Interviewer: How does a binder cover exposed leucines, valines and a phenylalanine when acidic side chains lie among them? That is the problem at this largely helical site on bacterioferritin.

The target sequence: MKKVMVLLFSFAELDKVINHSFNLLNDDDELEVVAIVGEEVSSSLSHLITDVGFLGDKVSSDVEDAVVNEYQDRAEKSLERITDRAEVDSQHLEVEKLTKISLDELKDKLVRDDIDHLVINYTEDQFLSNEVLDYDFNEFLSNINMPYEVYFDGELSKTNN

The starting minibinder: SNEENLTPEEKARLRRIEALKEIARILVARIRKAIADGDKAAGYANIDQLEIKFDQIIAEYEQGGMKLDALVWKAAKIDALQYFRGRLQ

Predicted starting complex, target first:
């Protein structure tokens, strides 16, 4: 029995991520999905909100809320899709939503949850409030002791297997 | 953050978008003046033109694969048009 974690910083283009993650599982294996759903626009994306500032502060504030709500809606739809797939496949599934996770917290979570295989989906232009990938993410990957795949915008980008 | 890697087509798209945004800024200034003057006919005419410019900006972003930019301008369109029309009434 092994446990696979799917860590979602992005909810775009999930077909390959979902298919790969479910293909890793045998009947007695477990799938843990951790979705990072931010509550505010990240500093790296604030220029998009500034771009509409000439329309007034209320419009800018409502646009910021709309971007956050759209990201949260995409996350919810993606998790429903994963849950539906797990029900059809009779797969053991745990789902957790977090607003953020640091690399230290991720390291601790991988050990605490007895994770055997890590799958990550991300894209820099869809990280509304998560800046973890701006730091030592490549160093983190070089030091973990389990198989992993990292998908960027739904395409395989990096793996150690 | 590094524009030097853009194709000529990507650069041309960004230039068209900036030109459309400048027109939108001019239209908003005209709308605010029409509101201050109580000139409903001029206000609504400029709002109709602003709607066209929003749609052009959104289409350029969508065609360029810039989905988050398009989202921002779609939300801005809804709120801004509702706000300006409400101020003229």
């Amino acid at each position: 029995m092994k446990k696979v974690m799917v860590l979602l910083f992005s909810f775009a283009e999930l077909d390959k991520v979902i298919n790969h993650s479910f293909n890793l599982l045998n009947d007695d294996d477990e799938l843990e999905v951790v979705a990072i759903v931010g509550e505010e626009v990240s500093s790296s994306l604030s220029h998009l909100i500034t771009d509409v500032g000439f329309l007034g502060d209320k419009v800018s504030s409502d646009v910021e809320d709309a971007v956050v709500n759209e990201y949260q809606d995409r996350a919810e739809k993606s998790l429903e899709r994963i849950t539906d797939r797990a029900e059809v496949d009779s797969q053991h599934l745990e789902v957790e939503k977090l607003t953020k996770i640091s690399l230290d917290e991720l390291k601790d979570k991988l050990v605490r949850d007895d994770i055997d295989h890590l799958v990550i989906n991300y894209t820099e232009d869809q990280f509304l409030s998560n800046e973890v990938l701006d730091y030592d993410f490549n160093e983190f990957l070089s030091n973990i002791n389990m198989p992993y795949e990292v998908y960027f915008d739904g395409e395989l980008s990096k793996t150690n297997n | 953050s590094n524009e030097e890697n853009l194709t000529p087509e990507e650069k041309a798209r960004l230039r068209r978008i900036e030109a459309l945004k400048e027109i939108a800024r001019i239209l908003v200034a005209r709308i605010r003046k029409a509101i201050a003057d109580g000139d409903k006919a001029a206000g609504y005419a400029n709002i109709d033109q602003l709607e066209i410019k929003f749609d052009q900006i959104i289409a350029e972003y969508e065609q360029g694969g810039m989905k988050l930019d398009a989202l921002v301008w779609k939300a801005a369109k809804i709120d801004a048009l509702q706000y300006f029309r409400g101020r003229l009434q």

Designer: It has to bury nonpolar surface without stranding charges away from water. Every structure and binding effect here is a computed estimate, plausible perhaps, but not a measurement. Each variant is compared with the reference, the best design so far.

Interviewer: The first variant changes binder valine 28 to arginine in helix 1 and phenylalanine 54 to tryptophan in helix 2. The originals touch target Phe54 and Leu55, respectively. Does this mature affinity?

Designer: No, predicted affinity erodes sharply, and no reliable binding arrangement emerges. Added charge or bulk may disrupt this nonpolar patch, but neither substitution can be blamed alone.

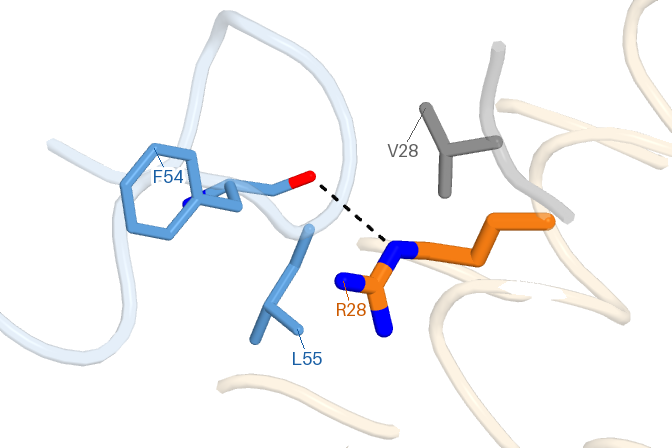
Valine 28 to arginine near target Phe54 and Leu55, with the old side chain gray, the new one orange and target residues blue. Only one of the repeated predictions is pictured each time, with dashes for its possible hydrogen bonds; the description keeps to bonds found in a majority of the models.

Interviewer: Next come arginine 25 to valine and, in helix 3, valine 72 to leucine. The arginine rests on target Phe54, the valine on Leu48 and Val63. What happens to engagement?

Designer: It probably weakens. Both positions keep their partners, and the leucine also reaches target Val52, so the contacts do not explain the loss.

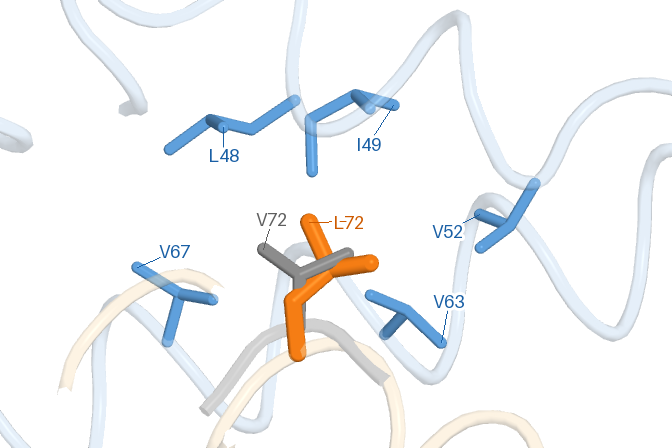
Valine 72 to leucine among target Leu48, Val52 and Val63.

Interviewer: Binder Trp73 lies against target Asp51, Val52 and Phe54. Is tryptophan 73 to lysine harmful or helpful?

Designer: Very harmful, in the prediction, and the binder's placement becomes uncertain. A flexible, charged chain probably cannot replace the broad ring over those nonpolar residues.

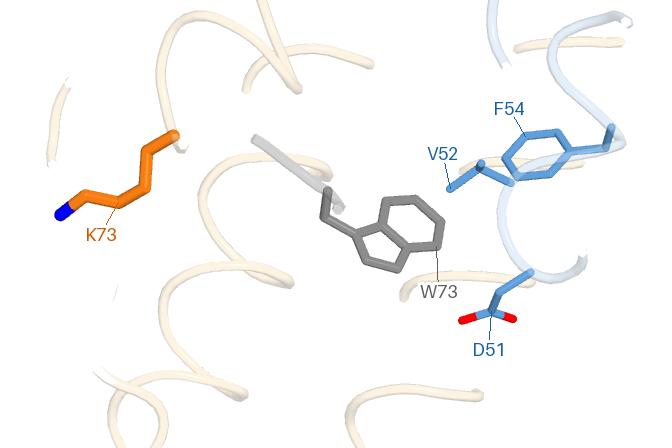
Tryptophan 73 to lysine, overlaid on the earlier design's pose, with target Asp51, Val52 and Phe54.

Interviewer: Binder Leu68 touches target Leu45 and Leu48. Does leucine 68 to aspartate gain or lose affinity?

Designer: Neither; predicted affinity is conserved. The aspartate gives up those contacts and sits near the similarly charged target Asp125, while binder Val72 picks up target Ile49, perhaps compensating. The starting design remains the reference.

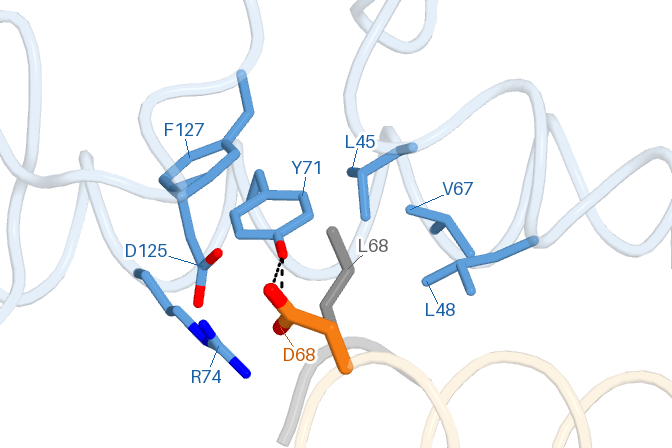
Leucine 68 to aspartate with target Leu45, Leu48 and Asp125.

Interviewer: Binder Asp79, in helix 3, meets target Val59 and the likewise negative Asp62. True or false: aspartate 79 to phenylalanine loosens binding.

Designer: False; it is predicted to bind more tightly, and becomes the reference. The ring lies across target Asp62, Val63 and Ala66, probably relieving repulsion while burying more of that helix.

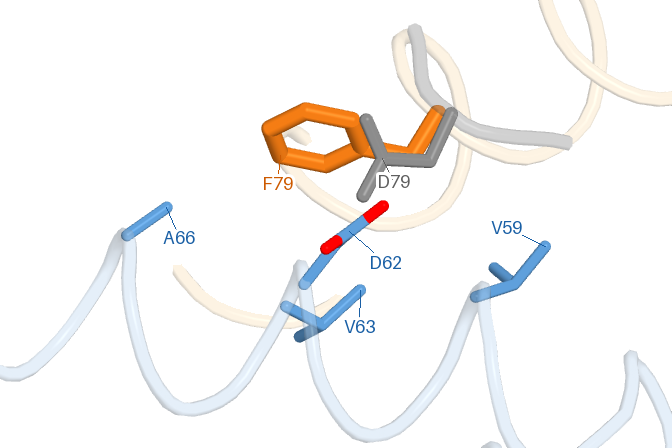
Aspartate 79 to phenylalanine beside target Val59, Asp62, Val63 and Ala66.

Interviewer: Now take tyrosine 61 to glutamate with lysine 67 to arginine. The tyrosine, in helix 2, grazes target Asp51, and the lysine has no consistent partner. Is the pair affinity-maturing?

Designer: No, computed affinity stays flat, and neither is kept. The glutamate has no lasting contact, the arginine forms a salt bridge with target Asp153, and binder Leu68 reaches target Ser44. Target Asp51 loses its hydrogen bond and packing with binder Trp73, but also its unfavorable closeness to binder Glu18. These changes may cancel.

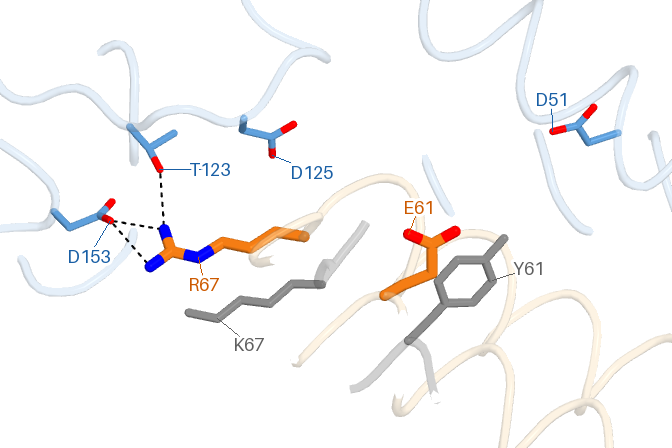
Lysine 67 to arginine and tyrosine 61 to glutamate, with target Asp51 and Asp153.

Interviewer: Binder Asp69 leans on target Leu48. What does aspartate 69 to proline do to engagement?

Designer: Probably nothing, so aspartate stays. Proline keeps that contact, although binder Trp73 lets go of target Asp51, and binder Ala76 of target Val52. Proline may be tolerated because it falls early in helix 3.

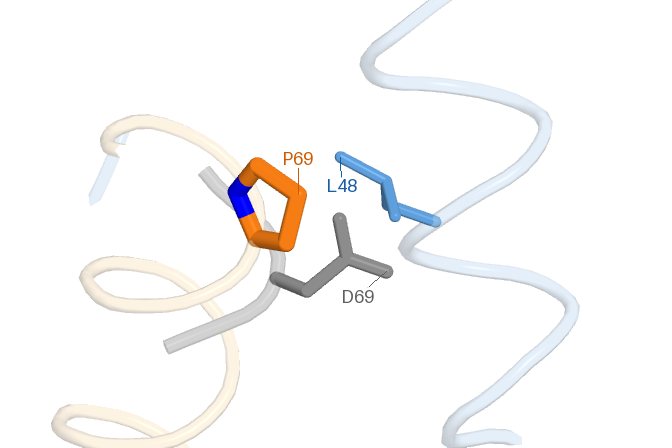
Aspartate 69 to proline beside target Leu48.

Interviewer: Consider leucine 68 to aspartate with alanine 75 to phenylalanine. The leucine now touches target Leu48, Tyr71 and Phe127, and the alanine touches Val63. Helpful or harmful?

Designer: Helpful, as modelled, and both enter the reference. The aspartate hydrogen-bonds to target Tyr71 and rests on Phe127. The ring spans target Val63, Ala66, Val67 and Glu70, while binder Leu71 leaves target Val67. That wider coverage is a plausible cause, since the aspartate alone is neutral in the starting design, but the phenylalanine's effect is not isolated here.

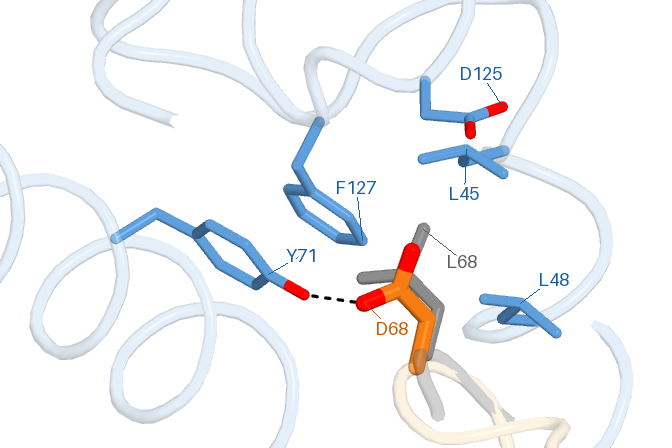
Leucine 68 to aspartate with target Leu48, Tyr71 and Phe127.

Interviewer: Binder Asp69 still contacts target Leu48. Is affinity gained or lost with aspartate 69 to glutamate?

Designer: Neither is expected, and the reference stands. The longer acid meets the same leucine, so its extra reach seems to add nothing.

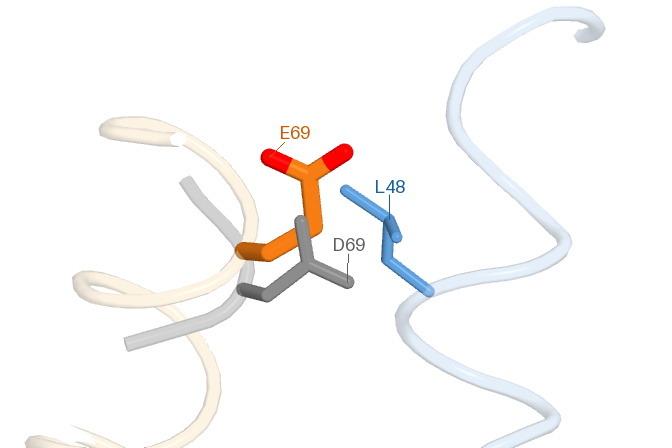
Aspartate 69 to glutamate beside target Leu48.

Interviewer: Binder Ala76 sits against target Val52. True or false: alanine 76 to methionine weakens binding.

Designer: True, according to the prediction. Methionine touches target Val52, Phe54, Leu55 and Val63, but packing is lost between binder Lys21 and target Asp51, and between binder Trp73 and target Val52. The larger side chain may wedge its neighbors away.

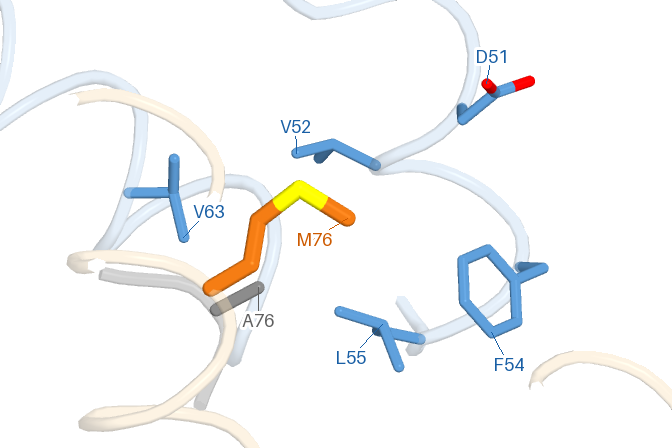
Alanine 76 to methionine among target Val52, Phe54, Leu55 and Val63.

Interviewer: Binder Arg32, in helix 1, hydrogen-bonds to the backbone of target Phe54 and Leu55. Would arginine 32 to tyrosine mature affinity, together with alanine 76 to glutamine beside target Val52?

Designer: No, predicted affinity falls steeply. Tyrosine only brushes the arginine's partners, glutamine meets target Val52 and Val63, and binder Ala24 and Trp73 both lose target Phe54. Lost hydrogen bonds and crowding could each contribute.

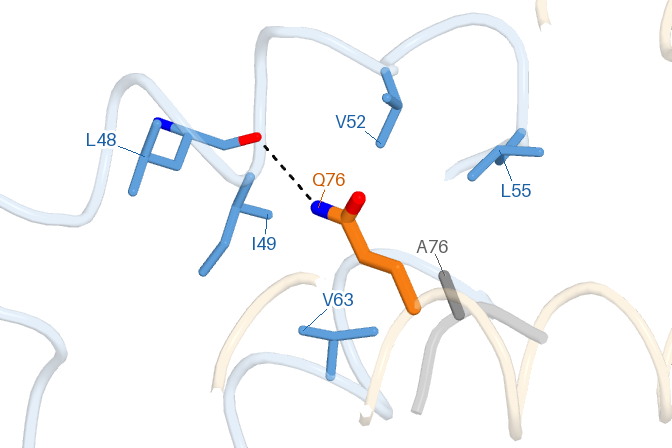
Alanine 76 to glutamine near target Val52, Leu55 and Val63.

Interviewer: Binder Ala80 touches target Leu55. How does alanine 80 to glycine affect engagement?

Designer: Probably no change, and alanine stays. Glycine loses that contact and just skims target Val59, suggesting that the methyl group contributes little.

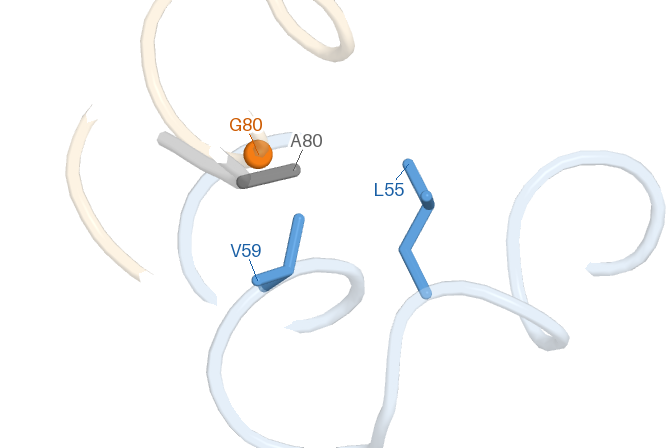
Alanine 80 to glycine with target Leu55 and Val59.

Interviewer: Farther along helix 3, binder Tyr83 rests on target Val59. Does tyrosine 83 to arginine help or harm the complex?

Designer: Neither; it is modelled as roughly neutral and is not kept. Arginine lies against target Lys58 and Val59, where its hydrocarbon stem may stand in for the ring.

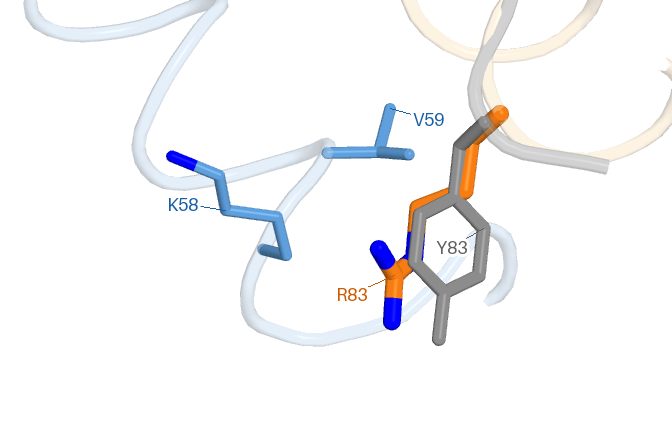
Tyrosine 83 to arginine beside target Lys58 and Val59.

Interviewer: Binder Asp68 hydrogen-bonds to target Tyr71 and touches Phe127. Does aspartate 68 to glutamine gain or lose affinity?

Designer: Predicted affinity is conserved, so aspartate remains. Glutamine keeps target Phe127 but drops the hydrogen bond, which therefore seems dispensable.

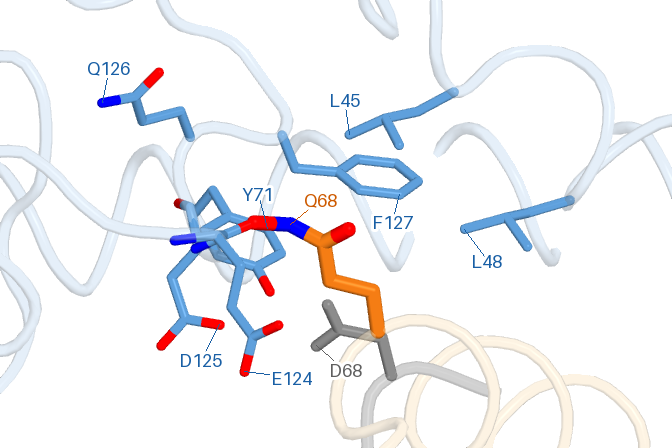
Aspartate 68 to glutamine with target Tyr71, Asp125 and Phe127.

Interviewer: Binder Phe75 covers target Val63, Ala66, Val67 and Glu70. True or false: with phenylalanine 75 to tryptophan, the variant binds less tightly than the reference.

Designer: True, it is expected to bind less tightly. Tryptophan loses target Val63 while keeping the others. The larger ring probably fits this surface less well.

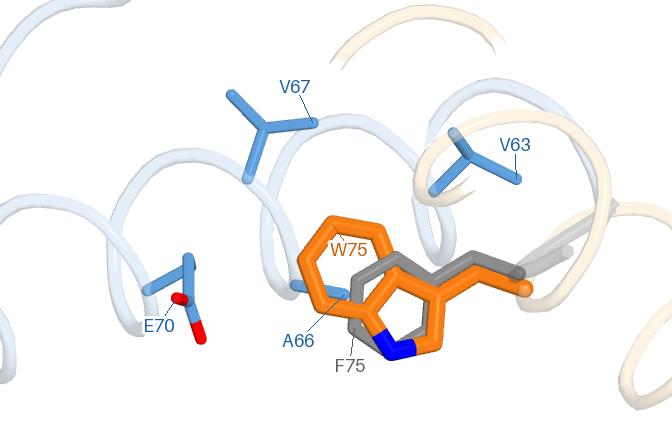
Phenylalanine 75 to tryptophan against target Val63, Ala66, Val67 and Glu70.

Interviewer: Suppose phenylalanine 75 to tryptophan comes with leucine 71 to aspartate. That leucine contacts target Glu70 and Tyr71. Does the combination mature affinity?

Designer: No, it erodes computed affinity. The aspartate merely grazes target Arg74, while binder Ala80 gains target Val59 and binder Tyr83 gains target Lys58. Here tryptophan keeps all the phenylalanine's partners, so losing target Val63 cannot explain both results. Ring shape may matter, as may the missing leucine.

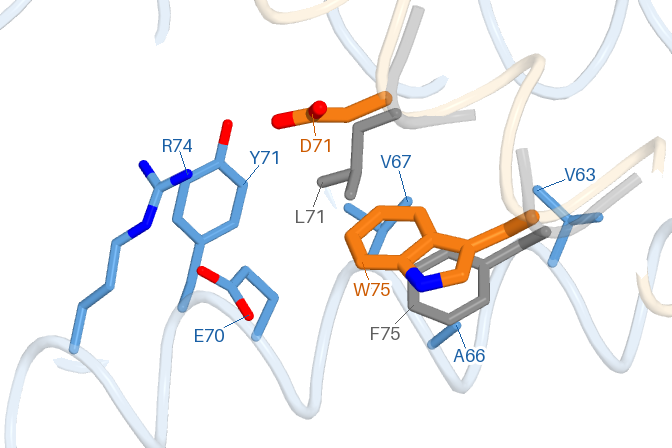
Phenylalanine 75 to tryptophan and leucine 71 to aspartate, with target Val63, Glu70, Tyr71 and Arg74.

Interviewer: What follows for engagement from phenylalanine 75 to serine, on that same stretch from target Val63 to Glu70?

Designer: Probably much weaker engagement, so phenylalanine stays. Serine reaches only target Val63, and a small polar group presumably leaves the rest of the patch uncovered.

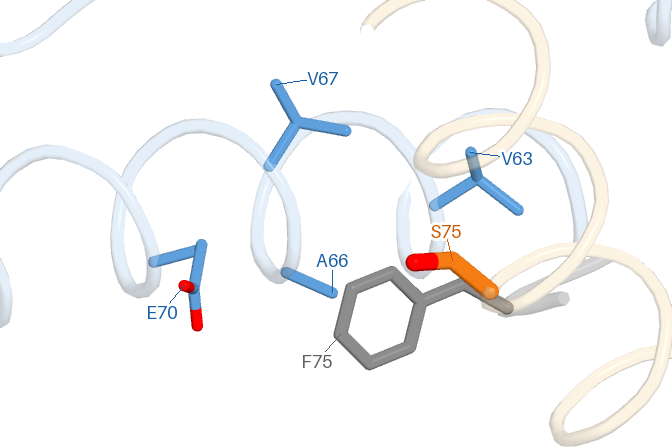
Phenylalanine 75 to serine with target Val63, Ala66, Val67 and Glu70.

Interviewer: Back at binder Asp68, beside target Tyr71 and Phe127, is aspartate 68 to glutamate harmful or helpful?

Designer: Roughly neutral in the prediction, and it is not adopted. Glutamate keeps the hydrogen bond and shifts its packing from target Phe127 to Tyr71, apparently an even trade.

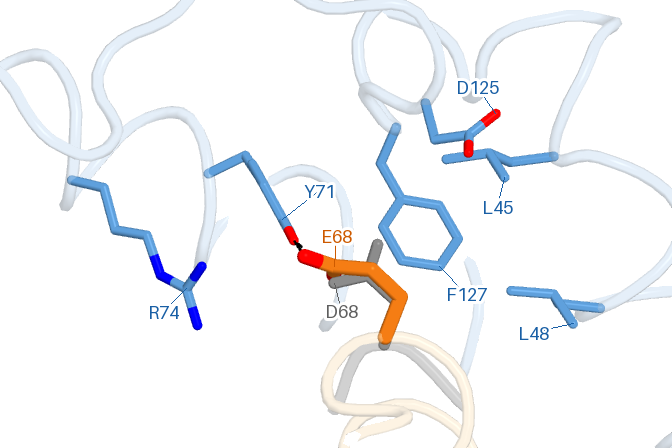
Aspartate 68 to glutamate with target Tyr71, Arg74 and Phe127.

Interviewer: Which design is best overall?

Designer: The one carrying leucine 68 to aspartate, alanine 75 to phenylalanine and aspartate 79 to phenylalanine. It is predicted to bind far better than the start, with a confidently modelled interface.

Its sequence: SNEENLTPEEKARLRRIEALKEIARILVARIRKAIADGDKAAGYANIDQLEIKFDQIIAEYEQGGMKDDALVWKFAKIFALQYFRGRLQ

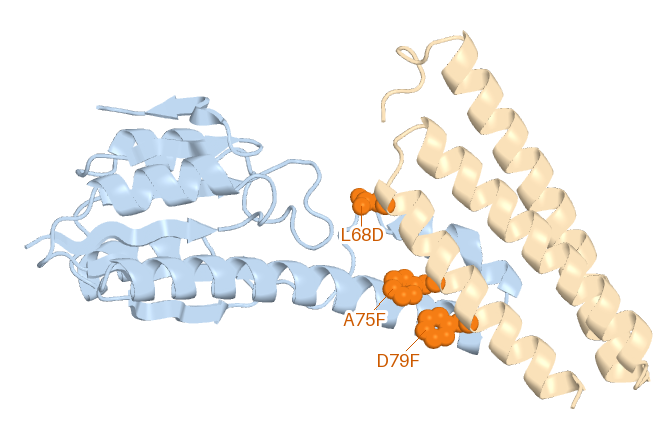
The whole final complex, with the target pale blue, the binder pale orange and side chains that differ from the start as orange spheres.

Interviewer: What does this target want from a binder?

Designer: The predictions favor a nonpolar face on helix 3 with carefully matched sizes. Binder Phe75 and Phe79 cover the target helix from Asp62 to Glu70, binder Trp73 lies over target Asp51, Val52 and Phe54, and small binder Ala76 fits against target Val52. Binder Leu71 and Val72 extend that face.

In helix 1, binder Ala24, Arg25 and Val28 surround target Phe54, binder Arg32 hydrogen-bonds to the nearby target backbone, and binder Lys21 pairs with target Asp51, though no variant isolates their contributions. Binder positions 68, 69, 80 and 83 tolerate the substitutions tried.

The predictions disfavor lysine at binder position 73, serine or tryptophan at 75, bulk at 76, and an acid at 79 facing target Asp62. They favor side chains that cover nonpolar surface while leaving room for their neighbors.